The target is a halobacterial output domain-containing protein from Natrialba.

Target sequence: MASHNSGNPPADGEIVLPPDQYDPESIPGTIVRAVAIGKNVPVTDLSPLYEQVEPDAVVELLGHANTSQSTVRVEFVYEGYRVVVSDDEGLRLHET

Starting minibinder sequence: MKFYEIIKVLIKLLKKLLEAKNEDDAIDIIELISERLEEEIEKSDDDDIRFSIEIREEEEDGQKIILVTVRVRQGNNGIIIDIQLKLKVEEQ

Predicted structure:
């Protein structure tokens, strides 16, 4: 591990989750957990994700893009984070 | 009706857009999306829901690409969702 991992938080609250664990059904739970970690609060303190998006629909859209050879990028704000989900770059969260 | 229910309708129609075979087909589906979103928003009791659809044409490696960006927001609470599709279509 590189020496700059000594507990310093990202300067902008940026969180990048690569697509190597790309299970579309895990994306909603992963977003909620990542935001809870970034805010340093329990998951139960967060508003439901579905108040911002319909997470099952987002998962379906990303899966459909794979069969159509197109790319899809979904961006929304959740609990003070800008969340970007794409079928080719995975999940990115950026504190706003 | 809640903001996320409108997003659900939008995403369902975007799945049809991903199936477009050519530019004319894509444009027809985009017009359907616009019409359907206007209907759903008009039925909502929340007058602050707005949307925009942006279409840009690009070429990559000699192939036509249509970038469709749909943004839906609820003005009184600042919710913004941005969905971008990059469609590879045949030019002729």
């Amino acid at each position: 591990m590189a020496s700059h991992n000594s507990g310093n938080p990202p300067a902008d609250g940026e969180i990048v989750l690569p697509p190597d664990q790309y299970d579309p059904e895990s994306i909603p739970g992963t977003i909620v957990r990542a935001v809870a970690i970034g805010k340093n609060v329990p998951v139960t303190d967060l508003s439901p994700l579905y108040e911002q998006v319909e997470p099952d629909a987002v998962v379906e859209l990303l899966g459909h893009a794979n069969t159509s050879q197109s790319t899809v990028r979904v961006e929304f704000v959740y609990e003070g984070y800008r969340v970007v989900v794409s079928d080719d770059e995975g999940l990115r969260l950026h504190e706003t | 009706m809640k903001f996320y229910e409108i997003i659900k309708v939008l995403i369902k129609l975007l799945k049809k857009l991903l199936e477009a075979k050519n530019e004319d087909d894509a444009i027809d589906i985009i017009e359907l999306i616009s019409e359907r979103l206007e209907e759903e928003i008009e039925k909502s009791d929340d007058d602050d829901i707005r949307f925009s659809i942006e279409i840009r044409e690009e070429e990559e490696d000699g192939q036509k690409i249509i970038l469709v960006t749909v943004r839906v927001r609820q003005g009184n609470n600042g919710i913004i969702i941005d969905i971008q599709l990059k469609l590879k279509v045949e030019e002729q």

All structures and binding outcomes described here are model predictions, not measurements.

The first design adds L18F and L87A to the starting binder, which serves as the parent until a design surpasses it. Effect on affinity: none expected. In binder helix 1, F18 keeps the leucine's contacts with target H64, A65 and V72 and also reaches L61, S68 and S70, while A87 gives up a marginal contact with target S70. The pose shifts and binder E19 loses target H64, so gains and losses may cancel.

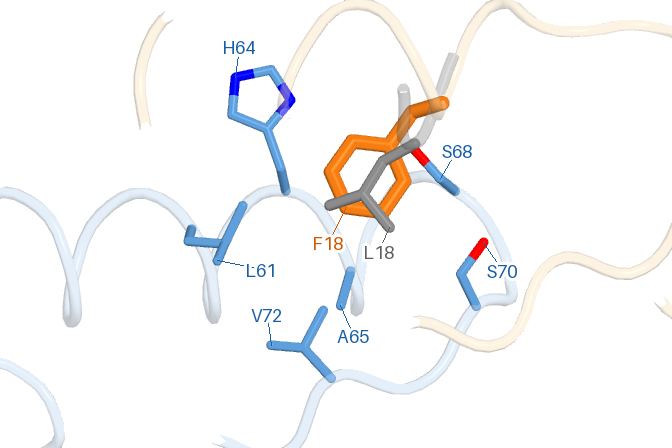
L18F beside target L61, H64, A65, S68, S70 and V72, with the old side chain in gray, the new one in orange and target residues in blue. The close-ups each come from a single predicted structure, whose polar contacts are dashed; the discussion ignores those that don't recur across predictions.

The pair I11L and I81L has no effect on predicted binding. L11, in helix 1, still meets target A57 and V58 but loses L61. L81, in binder strand 3, only grazes target V53, V74 and F76, against which the isoleucine rested. Both positions remain aliphatic, which may explain why the looser fit is tolerated.

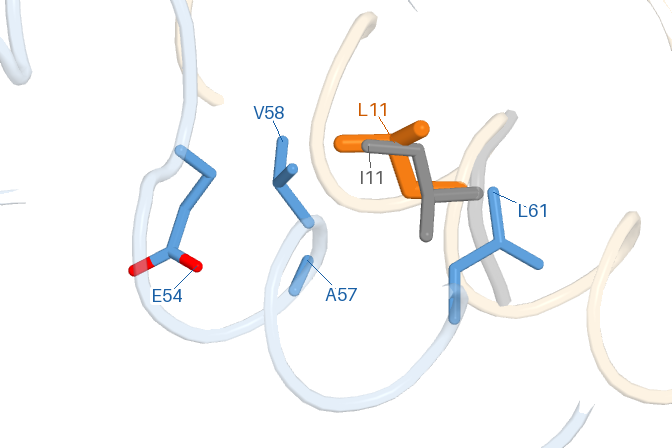
I11L with target E54, A57, V58 and L61.

The Y4A variant is expected to bind on par with the parent. The tyrosine, early in helix 1, only brushes target Y50, E51 and E54, and alanine is similarly peripheral. The ring apparently contributes little.

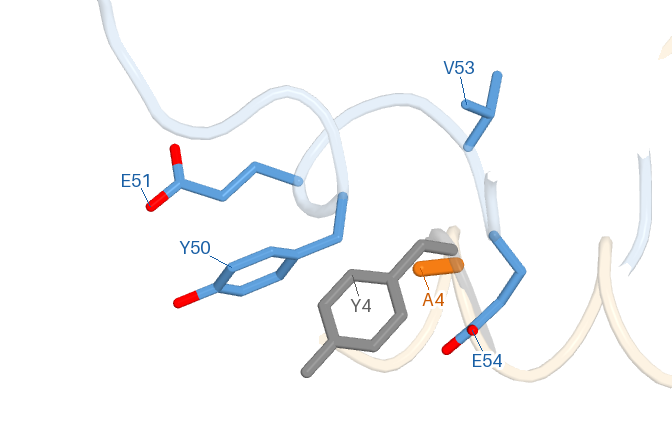
Y4A with target Y50, E51, V53 and E54.

Predicted effect on affinity of F3L with Y4F: negligible. F4 settles against target Y50 and V53, but L3 loses the faint contacts with target E51 and Q52, and binder K8 leaves target E54. The parent is retained.

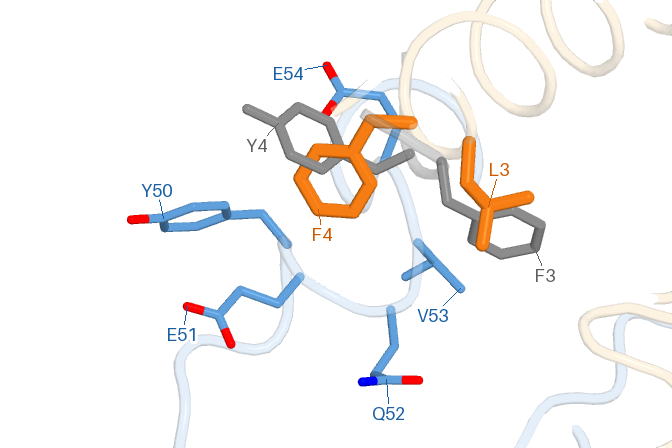
Y4F and F3L with target Y50, E51, Q52, V53 and E54.

Combining L14F and E19K in helix 1 weakens predicted binding, and the binder adopts a different pose. F14 lies against target H64 rather than L61, and K19 has no lasting contact to replace the glutamate's hydrogen bond to H64. The bulkier ring may fit poorly, but the two mutations cannot be separated.

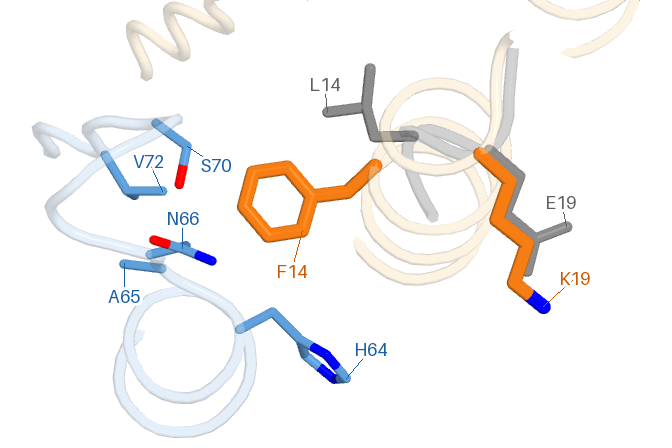
L14F and E19K with target H64, A65, N66, S70 and V72, the old binder overlaid on the new pose.

The I7Q variant is predicted to bind more strongly than the parent. The isoleucine makes no stable target contact, whereas Q7 rests on target V53 and hydrogen-bonds to the backbone of E54. Its amide probably helps anchor helix 1 to this loop. The pose also shifts, and binder I80 replaces D82 as the backbone partner of target E75, parting two negative charges. This design becomes the parent.

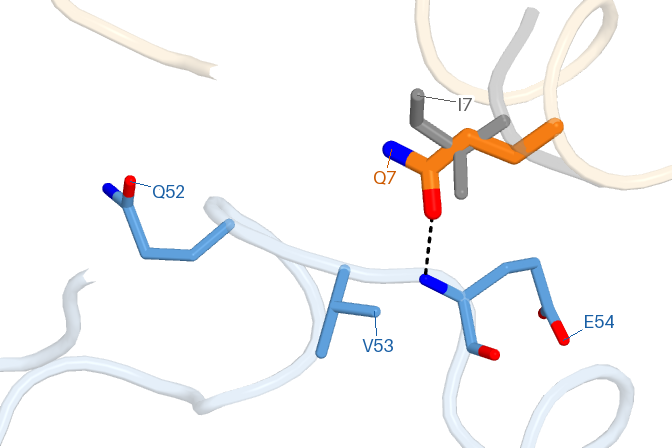
I7Q with target Q52, V53 and E54.

Computed effect on affinity of F3Y with Y4L: beneficial. Y3, like the phenylalanine before it, only skims target Q52, while L4 turns a marginal position into a firm contact with target V53 and E54. The leucine is the likelier contributor, although neither mutation is tested alone. Both are carried forward.

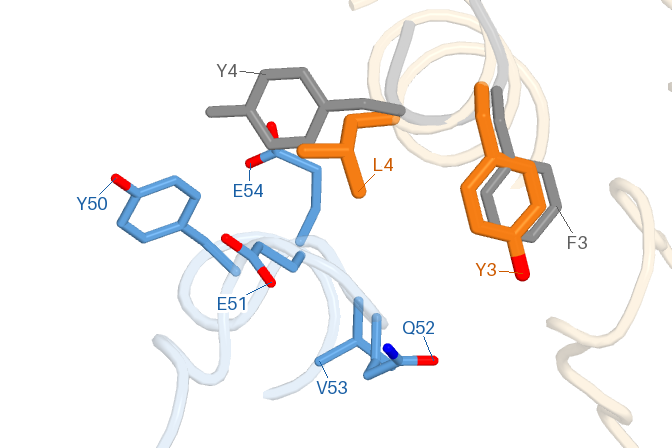
Y4L and F3Y with target Y50, E51, Q52, V53 and E54.

Q84K leaves predicted binding unchanged and is not kept. In the current pose, this strand 3 position pairs with target T71 through the backbone, a bond that lysine makes just as glutamine does.

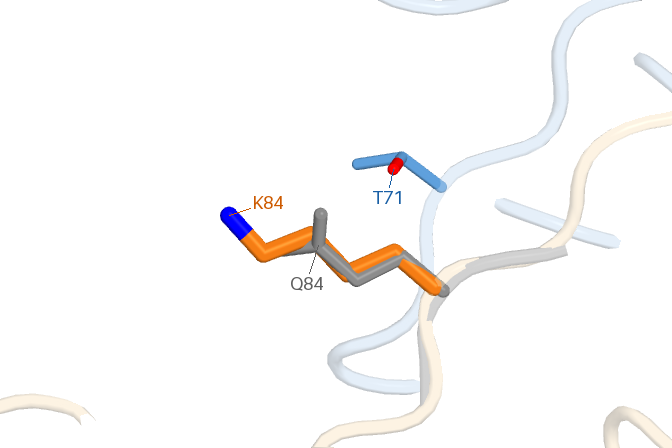
Q84K with target T71.

The variant carrying Q7L and I11K is expected to bind far more weakly than the parent. L7 still touches target V53 but cannot make the glutamine's hydrogen bonds to the backbone of Q52 and E54. K11 gains a salt bridge with target E60 and keeps A57, but abandons V58 and L61, and the pose shifts. The ion pair evidently does not make up for the combined loss of polar anchoring and hydrophobic contact.

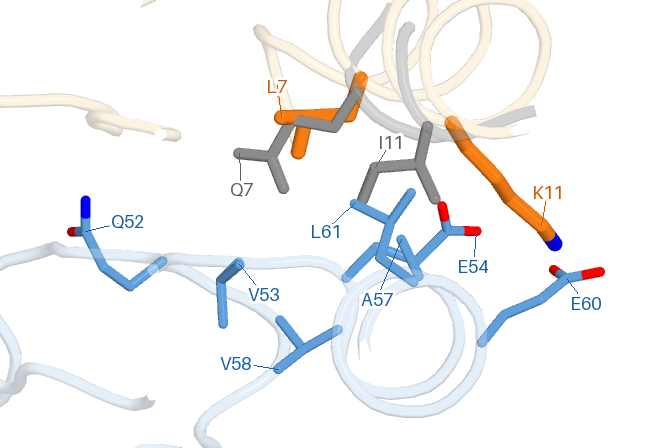
I11K and Q7L with target Q52, V53, E54, A57, V58, E60 and L61.

Predicted effect on affinity, I11Y: detrimental. The tyrosine retains target A57, V58 and L61 and adds E54, but the binder moves. Binder L4, K15 and I79 lose their contacts with target V53, L61 and V74, respectively, which suggests that the ring is too large for this site.

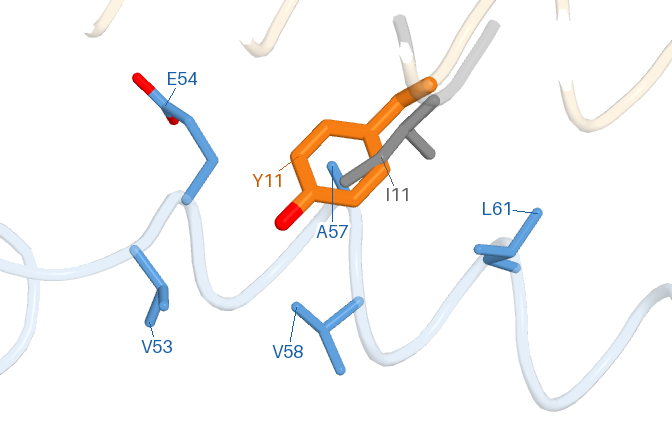
I11Y with target V53, E54, A57, V58 and L61.

Y3N with I81Y sharply weakens predicted binding. N3 remains at the fringe, near target Q52. Y81 trades the isoleucine's hydrophobic contacts with target L61 and V74 for a hydrogen bond to the Q52 backbone, and in the shifted pose binder L4, I11 and I79 also lose nonpolar contacts. Position 81 is the more plausible cause, though it is not isolated here.

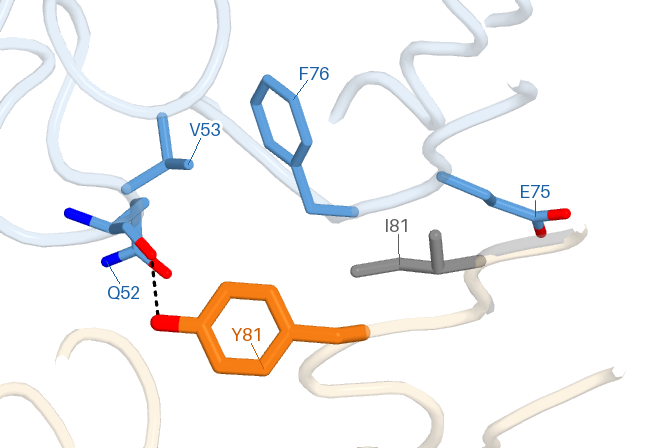
I81Y with target Q52, V53, E75 and F76, the old binder overlaid on the new pose.

The K15I variant is predicted to match the parent. Isoleucine gives up the salt bridge to target E60 but lies against E60, L61 and H64 on the target helix. The pose shifts, with binder L14 losing target L61 and E19 losing H64. The salt bridge appears replaceable by nonpolar contact, and the parent stands.

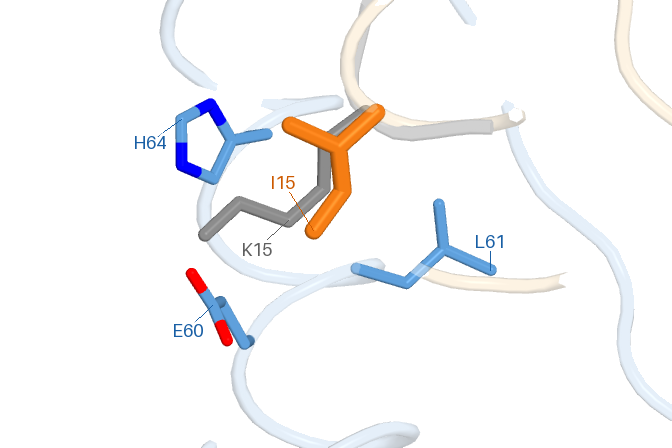
K15I with target E60, L61 and H64.

Effect on affinity, D82L: none expected. Leucine removes a salt bridge with target R73 but preserves the backbone hydrogen bond to the same residue. Strand pairing seems to matter more here than charge.

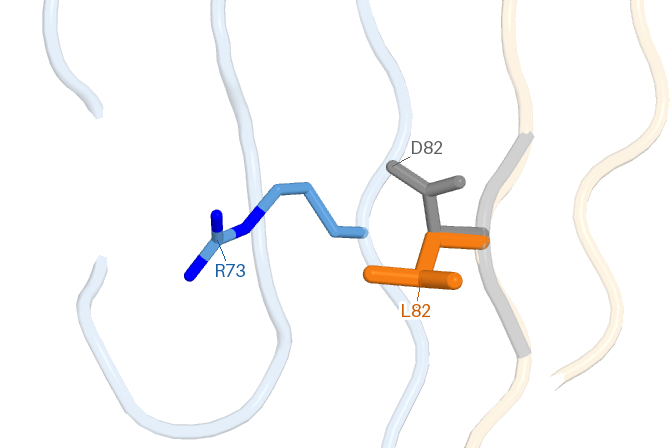
D82L with target R73.

Together, K15I, G78Q, Q84K and K86R improve predicted binding. I15 again covers target E60, L61 and H64, and binder E19 again loses H64. In strand 3, Q78 only grazes target E75, F76 and V77, as glycine does, and K84 keeps the backbone bond to target T71. R86 lies against target Q69 and forms backbone hydrogen bonds with Q69 and S70, where the lysine hardly makes contact. Because K15I and Q84K are each neutral alone, the gain may come from K86R, G78Q or the combination. All four pass into the new parent.

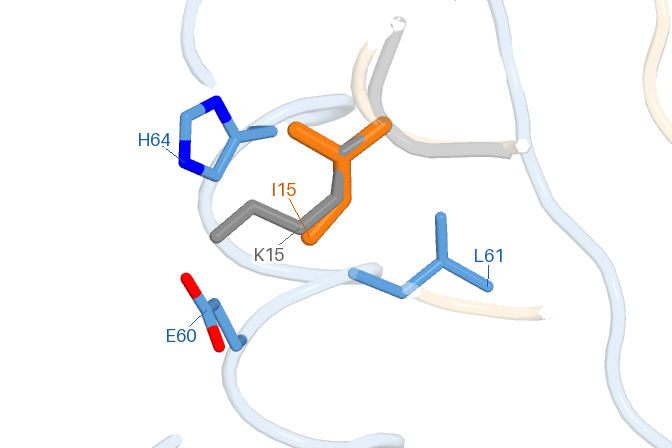
K15I with target E60, L61 and H64.

The variant with Q63L and D82T is expected to bind about as well as the parent. L63, in binder strand 2, loses the hydrogen bond to target Q69, and T82 loses the salt bridge to target R73 while keeping the backbone pairing. Binder R86 also loosens its hold on the target loop, while I83 gains target V72. Neither mutated side chain appears essential.

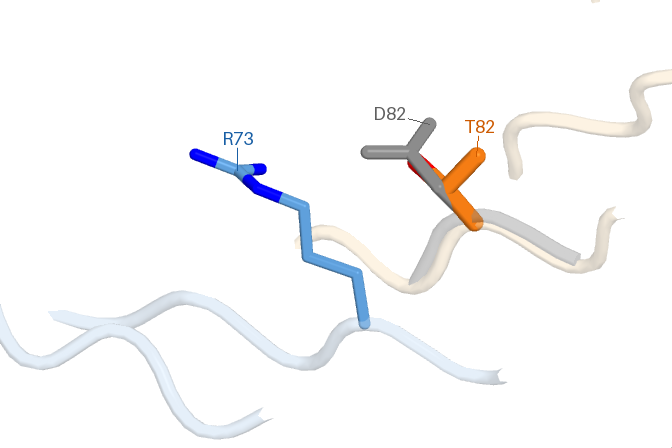
D82T with target R73.

Computed effect on affinity, K84E: negligible. The backbone bond to target T71 survives the charge reversal, and E84 gains a backbone hydrogen bond to target S70 as binder R86 loses its own. With glutamine, lysine and glutamate all tolerated, position 84 appears to act through its main chain.

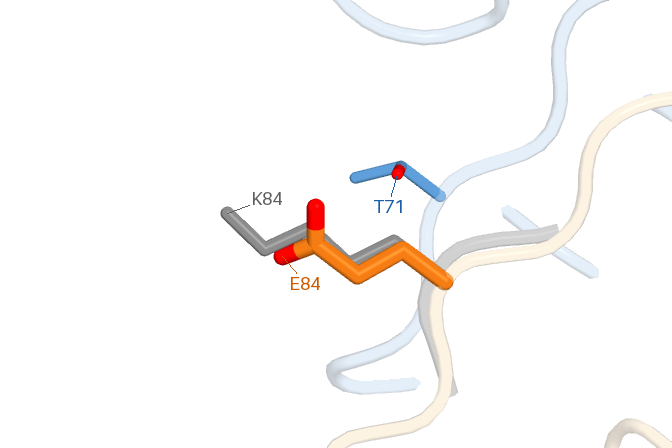
K84E with target T71.

N77Q has no effect on predicted binding. This strand 3 residue sits at the rim of the interface, just brushing target Q52, and the longer amide adds only a glancing contact with target E51.

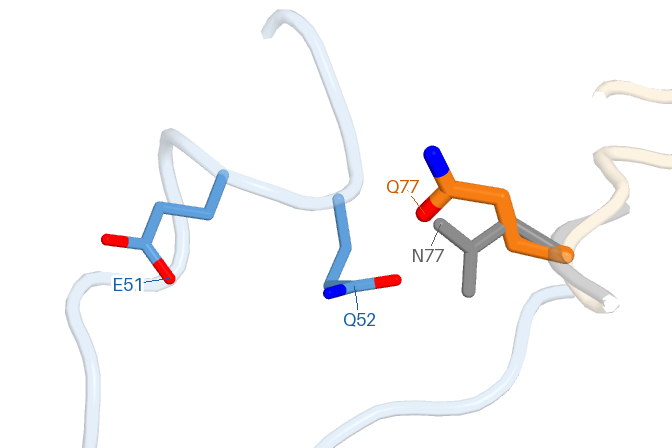
N77Q with target E51 and Q52.

The Q7R variant is predicted to bind more weakly than the parent. Arginine forms a salt bridge with target E54 and a hydrogen bond to the Y50 backbone, but forfeits the glutamine's bonds to the Q52 and E54 backbone and its contact with V53. Binder L4, I11 and L14 also lose hydrophobic contacts, so the longer, charged side chain probably seats helix 1 less well.

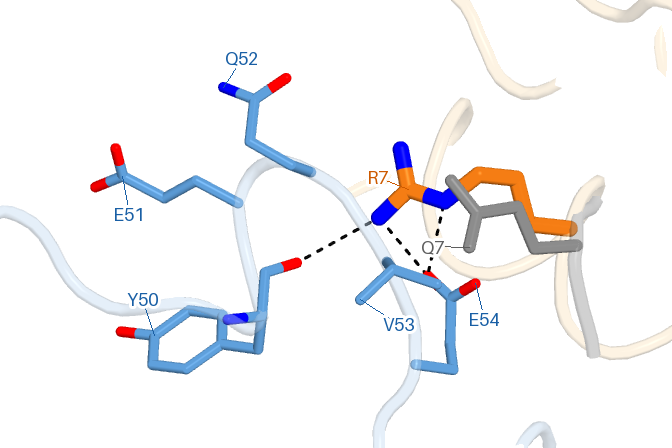
Q7R with target Y50, E51, Q52, V53 and E54.

Predicted effect on affinity, I81Q: strongly detrimental. Glutamine loses the isoleucine's close fit against target L61 and V74 and only skims V53, V74 and E75. The pose shifts, breaking the backbone bond between binder I80 and target E75. This single mutation supports the view that position 81 needs a nonpolar side chain.

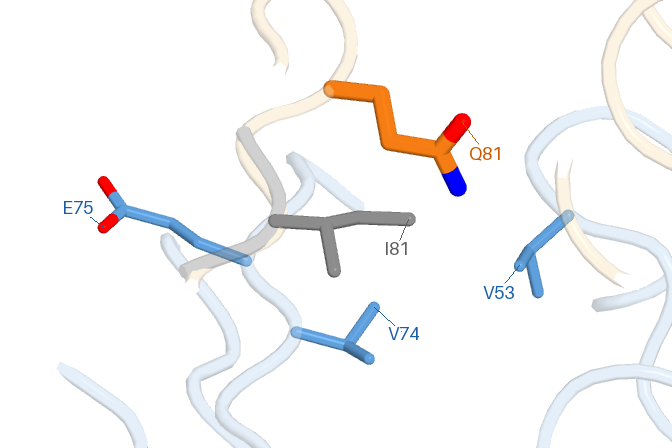
I81Q with target V53, V74 and E75, the old binder overlaid on the new pose.

The best design overall carries F3Y, Y4L, I7Q, K15I, G78Q, Q84K and K86R. Its modelled interface is confident, and it is predicted to bind far better than the starting binder.

Final sequence: MKYLEIQKVLIKLLIKLLEAKNEDDAIDIIELISERLEEEIEKSDDDDIRFSIEIREEEEDGQKIILVTVRVRQGNNQIIIDIKLRLKVEEQ

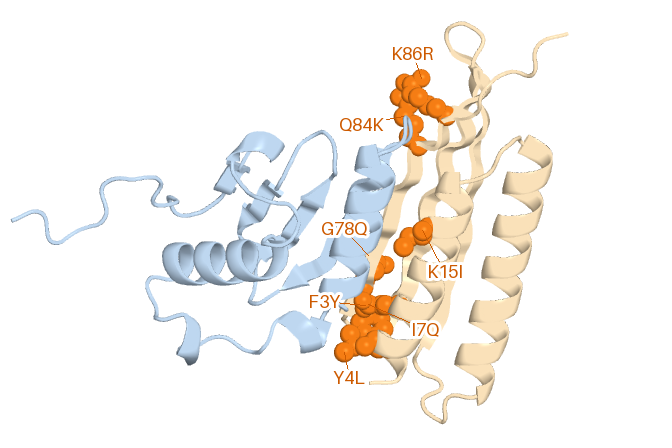
The final complex, with the target in pale blue, the binder in pale orange and side chains that differ from the start as orange spheres.

For this target, the predictions favor a binder that lays a helix along the surface from Y50 to A65 and pairs a strand with target T71, R73 and E75. The core calls for medium-sized aliphatic side chains at binder position 11, against target A57, V58 and L61, and position 81, against target L61 and V74. Binder L4, L14, I15, L18 and I79 extend this hydrophobic surface. At position 7, the preferred residue is glutamine, whose neutral amide can hydrogen-bond to the backbone of target Q52 and E54.

Binder positions 82 and 84 pair through the backbone and accept varied side chains, while R86 at the target's Q69 and S70 loop belongs to a favorable combination. The predictions disfavor tyrosine at 11, arginine at 7 and glutamine at 81. Less certainly, since they occur only in paired mutations, they also disfavor leucine at 7, lysine at 11, tyrosine at 81 and L14F with E19K. Salt bridges to target E54, E60 or R73 appear to be worth less than a close nonpolar fit and intact hydrogen bonds to the target backbone.